# A helical minibinder against an FeS cluster biogenesis protein

Our target was an FeS cluster biogenesis domain-containing protein from Nitrospirota: MNTPDTTTPAPVVTLSESAVKEVKRLINVQGMTEGGLRLGVKGGGCSGLSYTINFDDKIGQYDAVYDIEGIKVIVDAKSAIYLQGTQLDFQKDLMGGQFKFVNPNANKTCGCGESFSA

The starting design was this 94-residue minibinder: SAEQLRRILALLLRFVRLAIEARGADDEDDLEAAIEDFLDAITDDNDDDEDMFEALVEPLLEMAKNDPEISPEDYRLLKLLRNVLRRRKRRRAS

Predicted complex (target, then binder):
Amino acid sequence: MNTPDTTTPAPVVTLSESAVKEVKRLINVQGMTEGGLRLGVKGGGCSGLSYTINFDDKIGQYDAVYDIEGIKVIVDAKSAIYLQGTQLDFQKDLMGGQFKFVNPNANKTCGCGESFSA
Amino acid sequence: SAEQLRRILALLLRFVRLAIEARGADDEDDLEAAIEDFLDAITDDNDDDEDMFEALVEPLLEMAKNDPEISPEDYRLLKLLRNVLRRRKRRRAS
């Protein structure tokens, strides 16, 4: 009997319950039936790396695609490496809140919450 | 942690192998060409992204050198990736 393939990595990123709710709300409000949530990391920013969050209807050759609570989550190959073990959270405030990445392995984050170093 | 680095390496090499498969690469020159195509696609000619990626790959290679759980095949692919990244960096500097 073959065990499940353990060489295939688990989803590189998770979504908090609040993030799932907010993403589903945005998909519903904007009528985005064919798209997904694209999460990424780019070079630059105050710590040398920056998170990106977008809705995207295109999936490239080197994109990892995950189904998380019914949400299609798209991560490019480069970004997947940096997002490994992170969680996307939605932190509510008086203006409706904002998405933030929580990375327990990060050394520090920029004060703006949009950049980090590993 | 070594386990975290192994997971990162496995994910990285999965994408490298997808690029090799897409190109149908069978020999070393074809493997390097596939890696070039891969890097072009994921960095979109952005020097900062490529520098970020190289900074990740160098410690992974050092870890894999002495790790008995890393297959010789995986180590070879990682080494080719690092070599291609270094070559691309030299081209940018000239």
């Amino acid at each position: 009997m073959n065990t499940p393939d353990t060489t295939t990595p688990a989803p590189v990123v998770t979504l908090s319950e609040s993030a799932v709710k907010e993403v589903k709300r945005l998909i519903n409000v904007q009528g985005m039936t064919e798209g997904g949530l694209r999460l990424g990391v780019k070079g630059g920013g105050c710590s040398g790396l920056s998170y990106t969050i977008n809705f995207d209807d295109k999936i490239g050759q080197y994109d990892a695609v995950y189904d998380i609570e019914g949400i299609k989550v798209i991560v490019d190959a480069k970004s997947a490496i940096y997002l490994q073990g992170t969680q996307l959270d939605f932190q509510k405030d008086l203006m409706g809140g904002q998405f933030k990445f929580v990375n327990p392995n990060a050394n520090k984050t920029c004060g703006c919450g949009e950049s980090f170093s590993a | 942690s070594a386990e975290q680095l192994r997971r990162i390496l496995a994910l990285l090499l999965r994408f490298v192998r997808l690029a090799i498969e897409a190109r149908g690469a069978d020999d070393e020159d074809d493997l390097e060409a596939a890696i070039e195509d891969f890097l072009d696609a994921i960095t979109d000619d952005n020097d900062d992204d490529e520098d970020m990626f190289e900074a990740l790959v160098e410690p992974l290679l050092e870890m894999a050198k002495n790790d008995p759980e890393i297959s010789p095949e995986d180590y070879r692919l990682l080494k080719l990736l690092r070599n291609v990244l270094r070559r691309r960096k030299r081209r940018r500097a000239s």

Let's begin with the site. The target offered a short helical stretch from Ala77 to Leu83, with Tyr62 and Gln84 in nearby loops and a glycine-rich loop beginning at Gly43. The binder's first helix lay against the target's Tyr62, Ile81 and Gln84, its second against Tyr62, Ala77 and Lys78, and its third against Gly43, Ile81 and Tyr82.

The structures and binding outcomes you will hear about are all predictions, with no affinity measurements behind them. Each step made substitutions in the baseline, meaning the best binder up to that point, and was judged against it.

## The first helix and the periphery

We start with Phe15 to Lys and Ala19 to Leu. With these, the binder was predicted to hold the target less firmly. Both original residues had rested against the target's Tyr62, and Phe15 also against its Ala64 and Ala77. The variant had no reliable pose, so we can only suspect that a charge on this nonpolar patch, crowding at position 19, or both were responsible.

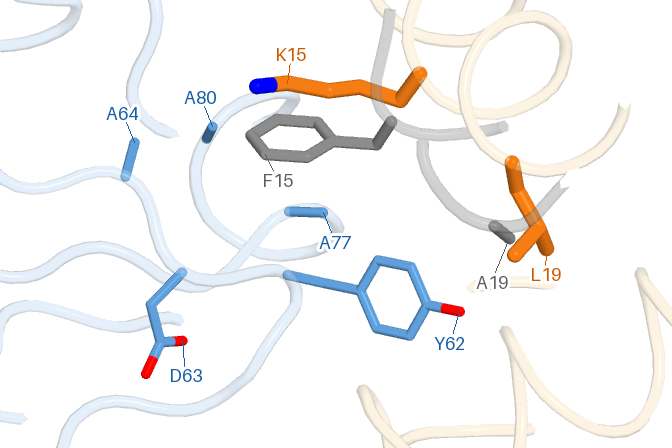
Phe15 to Lys and Ala19 to Leu near the target's Tyr62, Ala64 and Ala77, with old side chains gray, new ones orange and target residues blue. Dashes in these pictures mark polar contacts in a single prediction; the text follows the consensus of the predictions, so the two can differ.

Next came Asn46 to Asp and Arg90 to Ala. Were they adopted, the prediction said, the target would be held about as tightly. Neither the loop position nor the one in the fourth helix made lasting contact with the target, before or after. The baseline stayed.

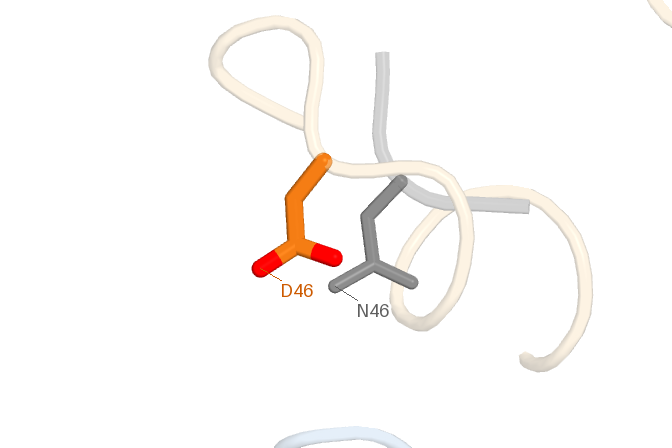
Asn46 to Asp, with no target residue near enough to draw.

The third step was Ile8 to Lys and Leu18 to Arg. For predicted binding, the pair was beneficial. Ile8 had simply leaned on the target's Gln84. Lys8 lay along the target's Ile81 and hydrogen-bonded to its backbone, while its own backbone bonded to Gln84. Lysine plausibly suits this spot because its amino group can reach carbonyls exposed at the end of a helix. Arg18 only grazed the target's Gln61 to Asp63, where Leu18 had made no steady contact. Both were carried forward.

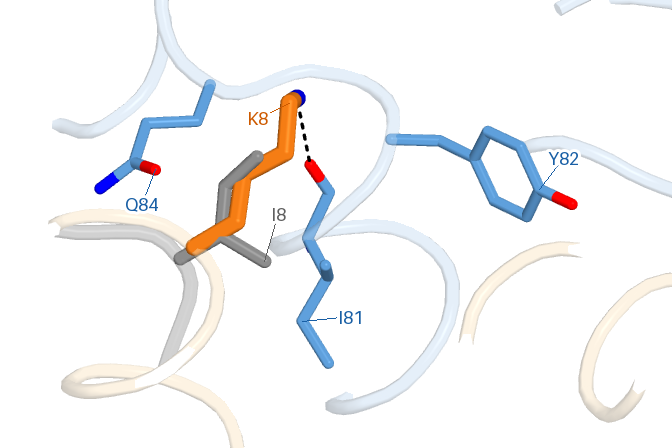
Ile8 to Lys beside the target's Ile81, Tyr82 and Gln84.

From that baseline came a variant with Gln4 to Asn and Phe15 to Met. It was the weaker binder in the model. Position 4 scarcely met the target in either form. Met15 kept the target's Ala77 and traded Ala80 for Ile81, and the binder's Lys8 lost its bond to the Ile81 backbone. Perhaps a flexible chain supported this region less well than a ring.

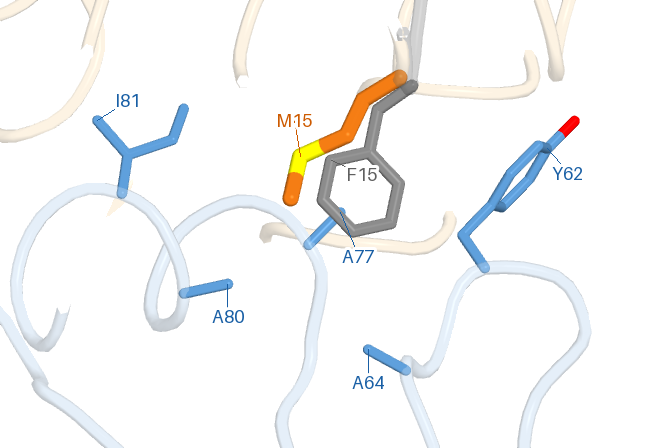
Phe15 to Met among the target's Tyr62, Ala77, Ala80 and Ile81.

## The third helix and its neighbors

Here's what Phe53 to His and Leu56 to Met did: they lowered predicted affinity. His53 still met the target's Lys78, and Met56 still covered its Ile81 and Tyr82. The binder's Asp49 lost contact with Lys78 while its Ile42 regained it, which does little to explain the result.

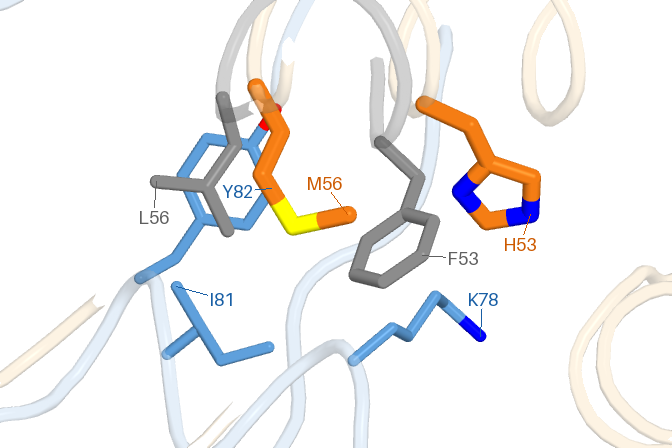
Phe53 to His and Leu56 to Met facing the target's Lys78, Ile81 and Tyr82.

Then we had Gln4 to Lys, Phe38 to Met and Met52 to Asp. With all three, the modelled binder held the target about as firmly. Lys4 found a hydrogen bond to the target's Asn103, and Met38 kept Tyr62 but let go of Ala77. Met52 had spread across the target's Val41 to Gly43, Leu49, Lys78 and Tyr82, whereas Asp52 retained only Leu49 and a bond from its own backbone to Tyr82. Gains may have offset losses, or that broad packing may have mattered little. None was kept.

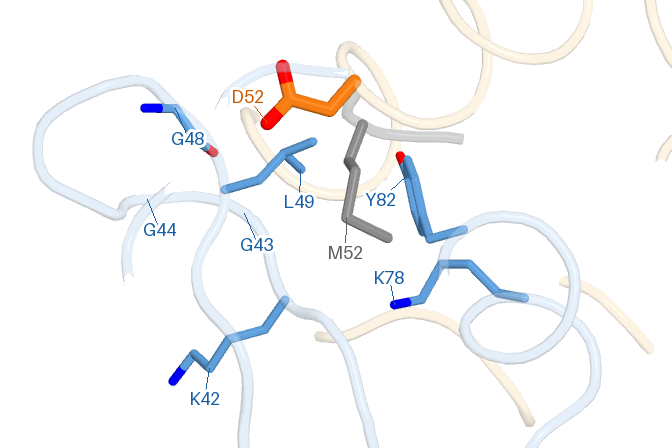
Met52 to Asp near the target's Lys42, Gly43, Leu49 and Tyr82.

Now take Phe15 to Tyr and Met52 to Phe. Adopting them meant the target was expected to be held more tightly. Tyr15 touched the target's Tyr62 and Ala77, where Phe15 in the baseline had touched Ala77 and Ala80. Phe52 settled on a smaller, largely nonpolar patch than methionine had: the target's Val41, Leu49 and Tyr82. The binder's Lys8 also gained a bond to the target's Tyr82 backbone. We cannot divide the credit, and both substitutions entered the baseline.

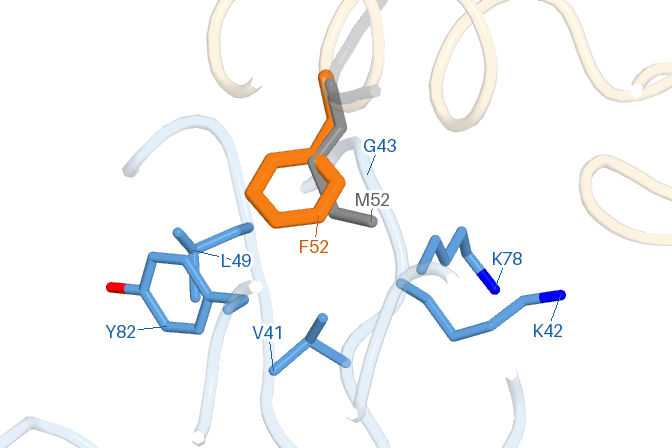
Met52 to Phe beside the target's Val41, Leu49 and Tyr82.

The following step paired Asp49 to Ser with Leu56 to Arg. For computed binding, this was harmful. Asp49 had formed a salt bridge with the target's Lys42 and a hydrogen bond to its Gly43 backbone, and the short, neutral serine made neither. Arg56 stayed on the target's Tyr82 but left Ile81. Losing either the charge pairing or the nonpolar cover could account for the decline.

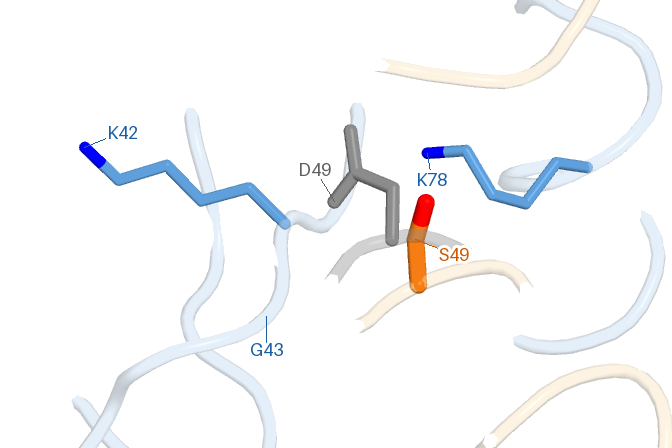
Asp49 to Ser near the target's Lys42, Gly43 and Lys78.

Another variant carried Leu11 to Val and Phe52 to Tyr. It was predicted to be a far weaker binder. Val11 kept the target's Ala80 and Ile81 and added Val12 and Gln84. Tyr52 gave up packing with the target's Val41 and Tyr82 and hydrogen-bonded to its Gly48 backbone, while the binder's Tyr15 lost the target's Tyr62. New contacts, you see, need not mean a better fit; the hydroxyl may have drawn the ring off its nonpolar seat.

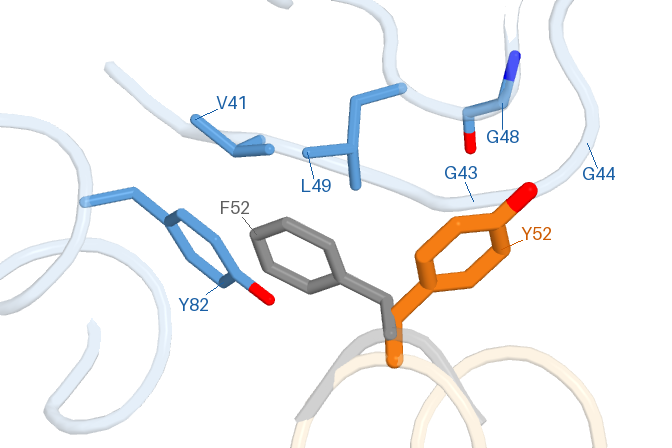
Phe52 to Tyr among the target's Val41, Gly43, Gly48, Leu49 and Tyr82.

What did Ala19 to Tyr and Asp49 to Glu do? They lowered predicted affinity sharply, leaving no dependable pose. Ala19 had sat against the target's Tyr62, and Asp49 had engaged its Lys42 and Gly43. Glutamate keeps the charge but lengthens the reach. As in the first step, a larger residue at 19 came with an uncertain pose, which suggests limited room, though neither step changed it alone.

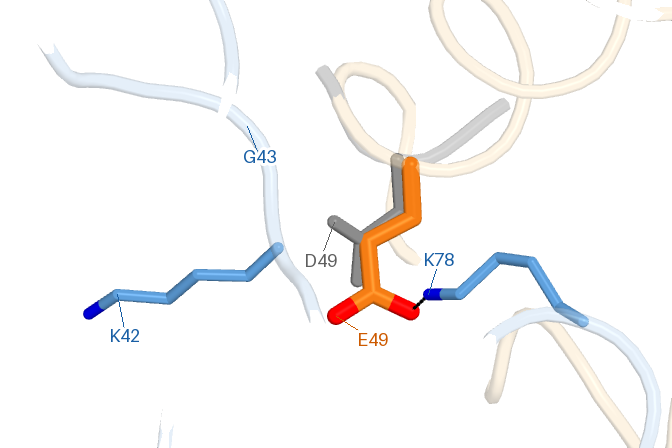
Asp49 to Glu near the target's Lys42, Gly43 and Lys78.

## The rim and the two loops

We move to Gln4 to Leu, Pro59 to Arg and Leu60 to Met. With these, the binder was computed to hold the target about as firmly. Leu4 gave up glutamine's hydrogen bond to the target's Gln84 backbone. Arg59 reached the backbone of the target's Ala118, where proline had no steady partner, and position 60 merely brushed the target's Ile81 either way. These exchanges at the edge left the baseline unchanged.

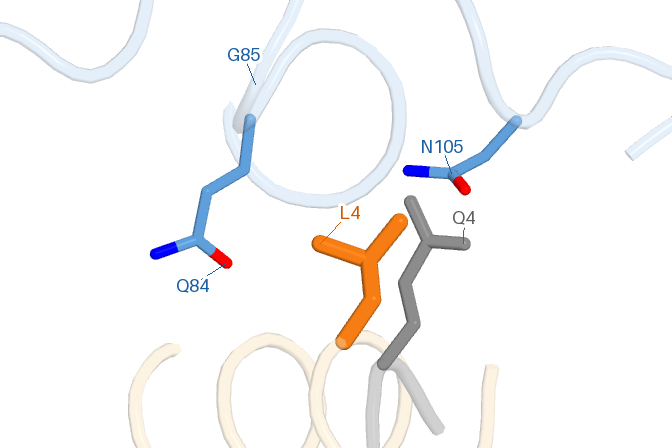
Gln4 to Leu near the target's Gln84, Gly85 and Asn105.

Next were Arg18 to Ile and Asp48 to Asn. Were they adopted, the target was expected to be held much more weakly. Ile18 still touched the target's Tyr62 but could not replace arginine's bond to the Gln61 backbone. Asp48 had lain against the target's Gly43 and Gly44. Asn48 bonded to the Gly43 backbone, while the binder's Asp49 lost its own bond there. Both substitutions removed a charge beside a target loop, and either loss may have mattered.

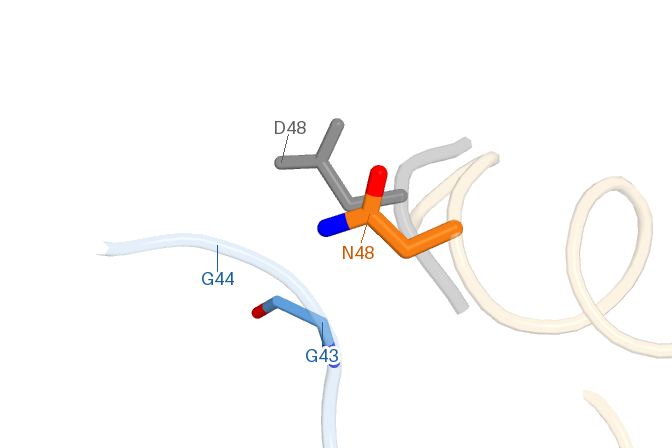
Asp48 to Asn beside the target's Gly43 and Gly44.

Then came Arg7 to Tyr, Lys8 to Arg and Leu12 to Phe. For predicted binding, the trio was very harmful. Tyr7 pressed on the target's Gln84, which arginine had only skimmed, and Phe12 stayed on Ile81. Arg8 rested on Gln84 without any of lysine's hydrogen bonds, and the whole pose shifted. Keeping the positive charge was not enough, perhaps because these bulkier residues could not fit around the end of the target's helix.

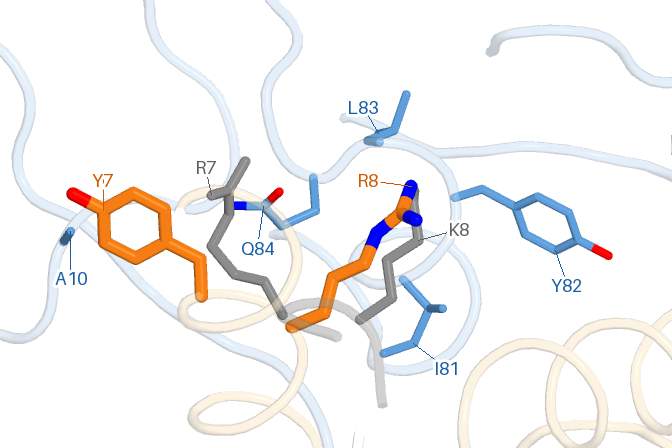
Arg7 to Tyr and Lys8 to Arg near the target's Ile81, Tyr82 and Gln84.

A further variant combined Gln4 to Leu with Phe52 to Gly. It was the stronger binder in the prediction. Leu4 packed against the target's Gln84 in place of a hydrogen bond. Gly52 surrendered the ring's packing on the target's Val41, Leu49 and Tyr82, but its backbone bonded to Tyr82. Meanwhile, the binder's Asp48 gained a backbone-to-backbone bond with the target's Gly45. Removing the side chain may have let that loop approach, although glycine was never tested alone. Both substitutions were kept.

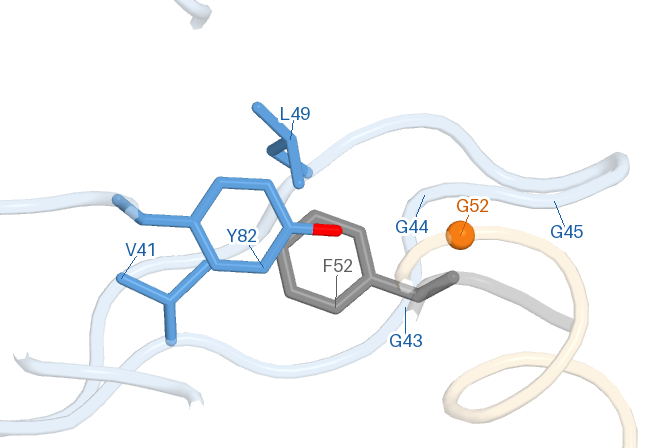
Phe52 to Gly near the target's Val41, Gly43 to Gly45, Leu49 and Tyr82.

## Around the target's Tyr62 and Ile81

Here's what Ala22 to Glu, Ala41 to Val and Pro59 to Arg did: they raised predicted affinity. The binder's Val41 offered the target's Tyr62 a larger nonpolar surface than alanine had. Glu22, like alanine before it, made only glancing contact near the target's Gln61, and Arg59 had no lasting partner. Replacing proline might have steadied the third helix, where the backbone of Phe53 now bonded to the target's Tyr82. The binder's Lys8 also gained bonds with the target's Gln84. All three joined the baseline.

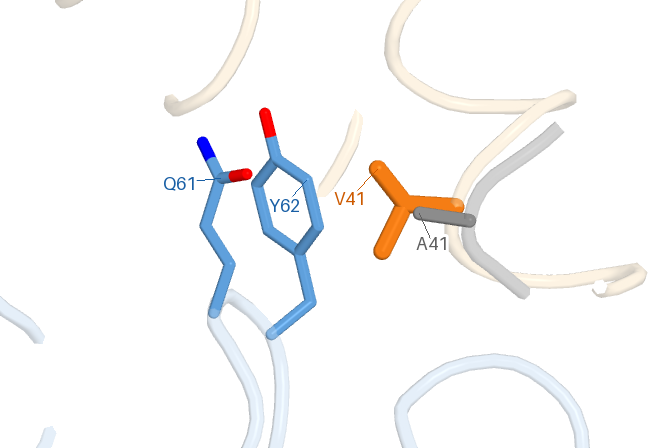
Ala41 to Val beside the target's Gln61 and Tyr62.

We turn to Lys8 to Ala and Tyr15 to Phe. With this pair, the binder was predicted to hold the target less firmly. Ala8 touched the target's Ile81 and Gln84 but lost all of lysine's hydrogen bonds. Phe15 kept the target's Tyr62 and Ala77 and added Asp63 and Ala64, while the binder's Leu11 slipped off Ala80 and Ile81. The missing lysine bonds are a plausible cause, though the tyrosine hydroxyl went too.

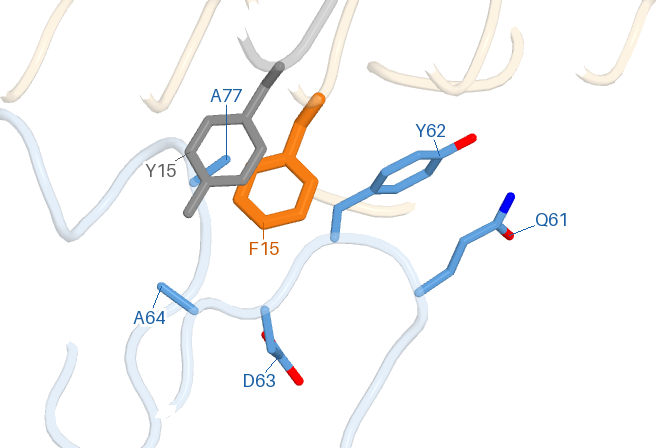
Tyr15 to Phe near the target's Tyr62, Asp63, Ala64 and Ala77.

Now consider Leu12 to Ser and Gly52 to Leu. Had they been adopted, the modelled target would have been held far more weakly. Ser12 hardly reached the target's Ile81, which leucine had covered. Leu52 packed against the target's Lys42, Gly43, Leu49 and Tyr82, but the backbone bonds from binder positions 52 and 53 to Tyr82 disappeared. Earlier baselines had accommodated large residues at 52, so bulk alone is an incomplete explanation; uncovering Ile81 may also have been costly.

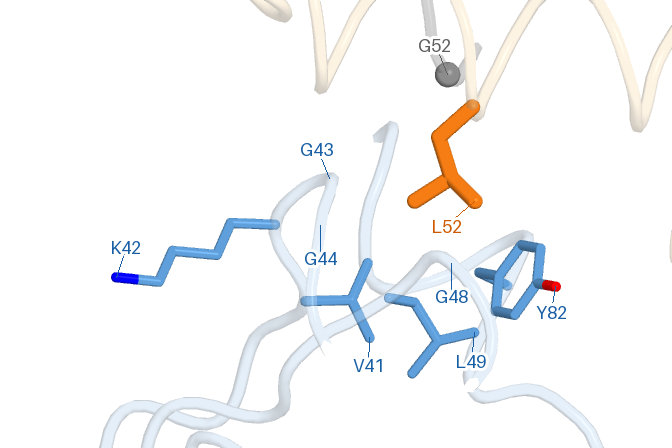
Gly52 to Leu among the target's Lys42, Gly43, Leu49 and Tyr82.

## The whole interface

The best design overall came from the fifteenth step: SAELLRRKLALLLRYVRRAIEERGADDEDDLEAAIEDFLDVITDDNDDDEDGFEALVERLLEMAKNDPEISPEDYRLLKLLRNVLRRRKRRRAS

It carried Leu4, Lys8, Tyr15, Arg18, Glu22, Val41, Gly52 and Arg59. It was predicted to bind far better than the starting design, with a confidently modelled interface.

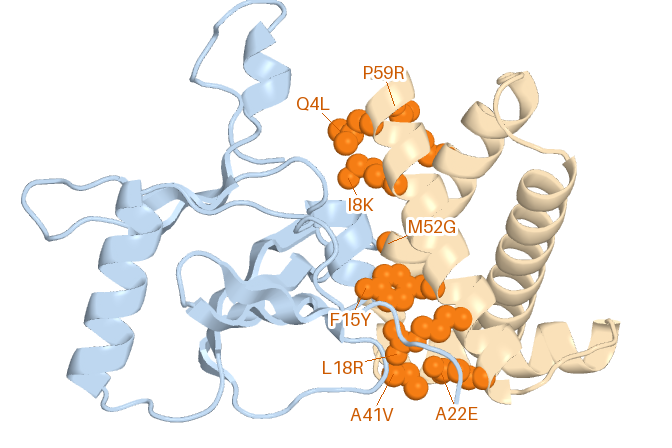
The final complex, with the target pale blue, the binder pale orange and the side chains that differ from the start as orange spheres.

So what does this target want? Remembering that substitutions always came in groups, the predictions favor nonpolar cover in two places. The binder's Leu11, Leu12 and Leu56 covered the target's Ile81. Around the target's Tyr62 sat the binder's aromatic Tyr15 and Phe38, its branched Val41 and Ile42, and a small Ala19.

They also favor polar groups that reach the target's backbone: Lys8 at the end of the target's helix, Arg18 at its Gln61, and Asp48 and Asp49 along its glycine-rich loop, where Asp48 finally bonded to Gly45, Cys46 and Ser47. Binder position 52 followed no simple size rule, but the best design had glycine there, with the backbones of Gly52 and Phe53 bonding to the target's Tyr82.

The predictions argue against enlarging binder position 19, putting polar residues at 12 or 56, and giving up the ring at 15. They also caution against seemingly conservative swaps, such as arginine at 8, asparagine at 48, glutamate at 49 or tyrosine for phenylalanine at 52.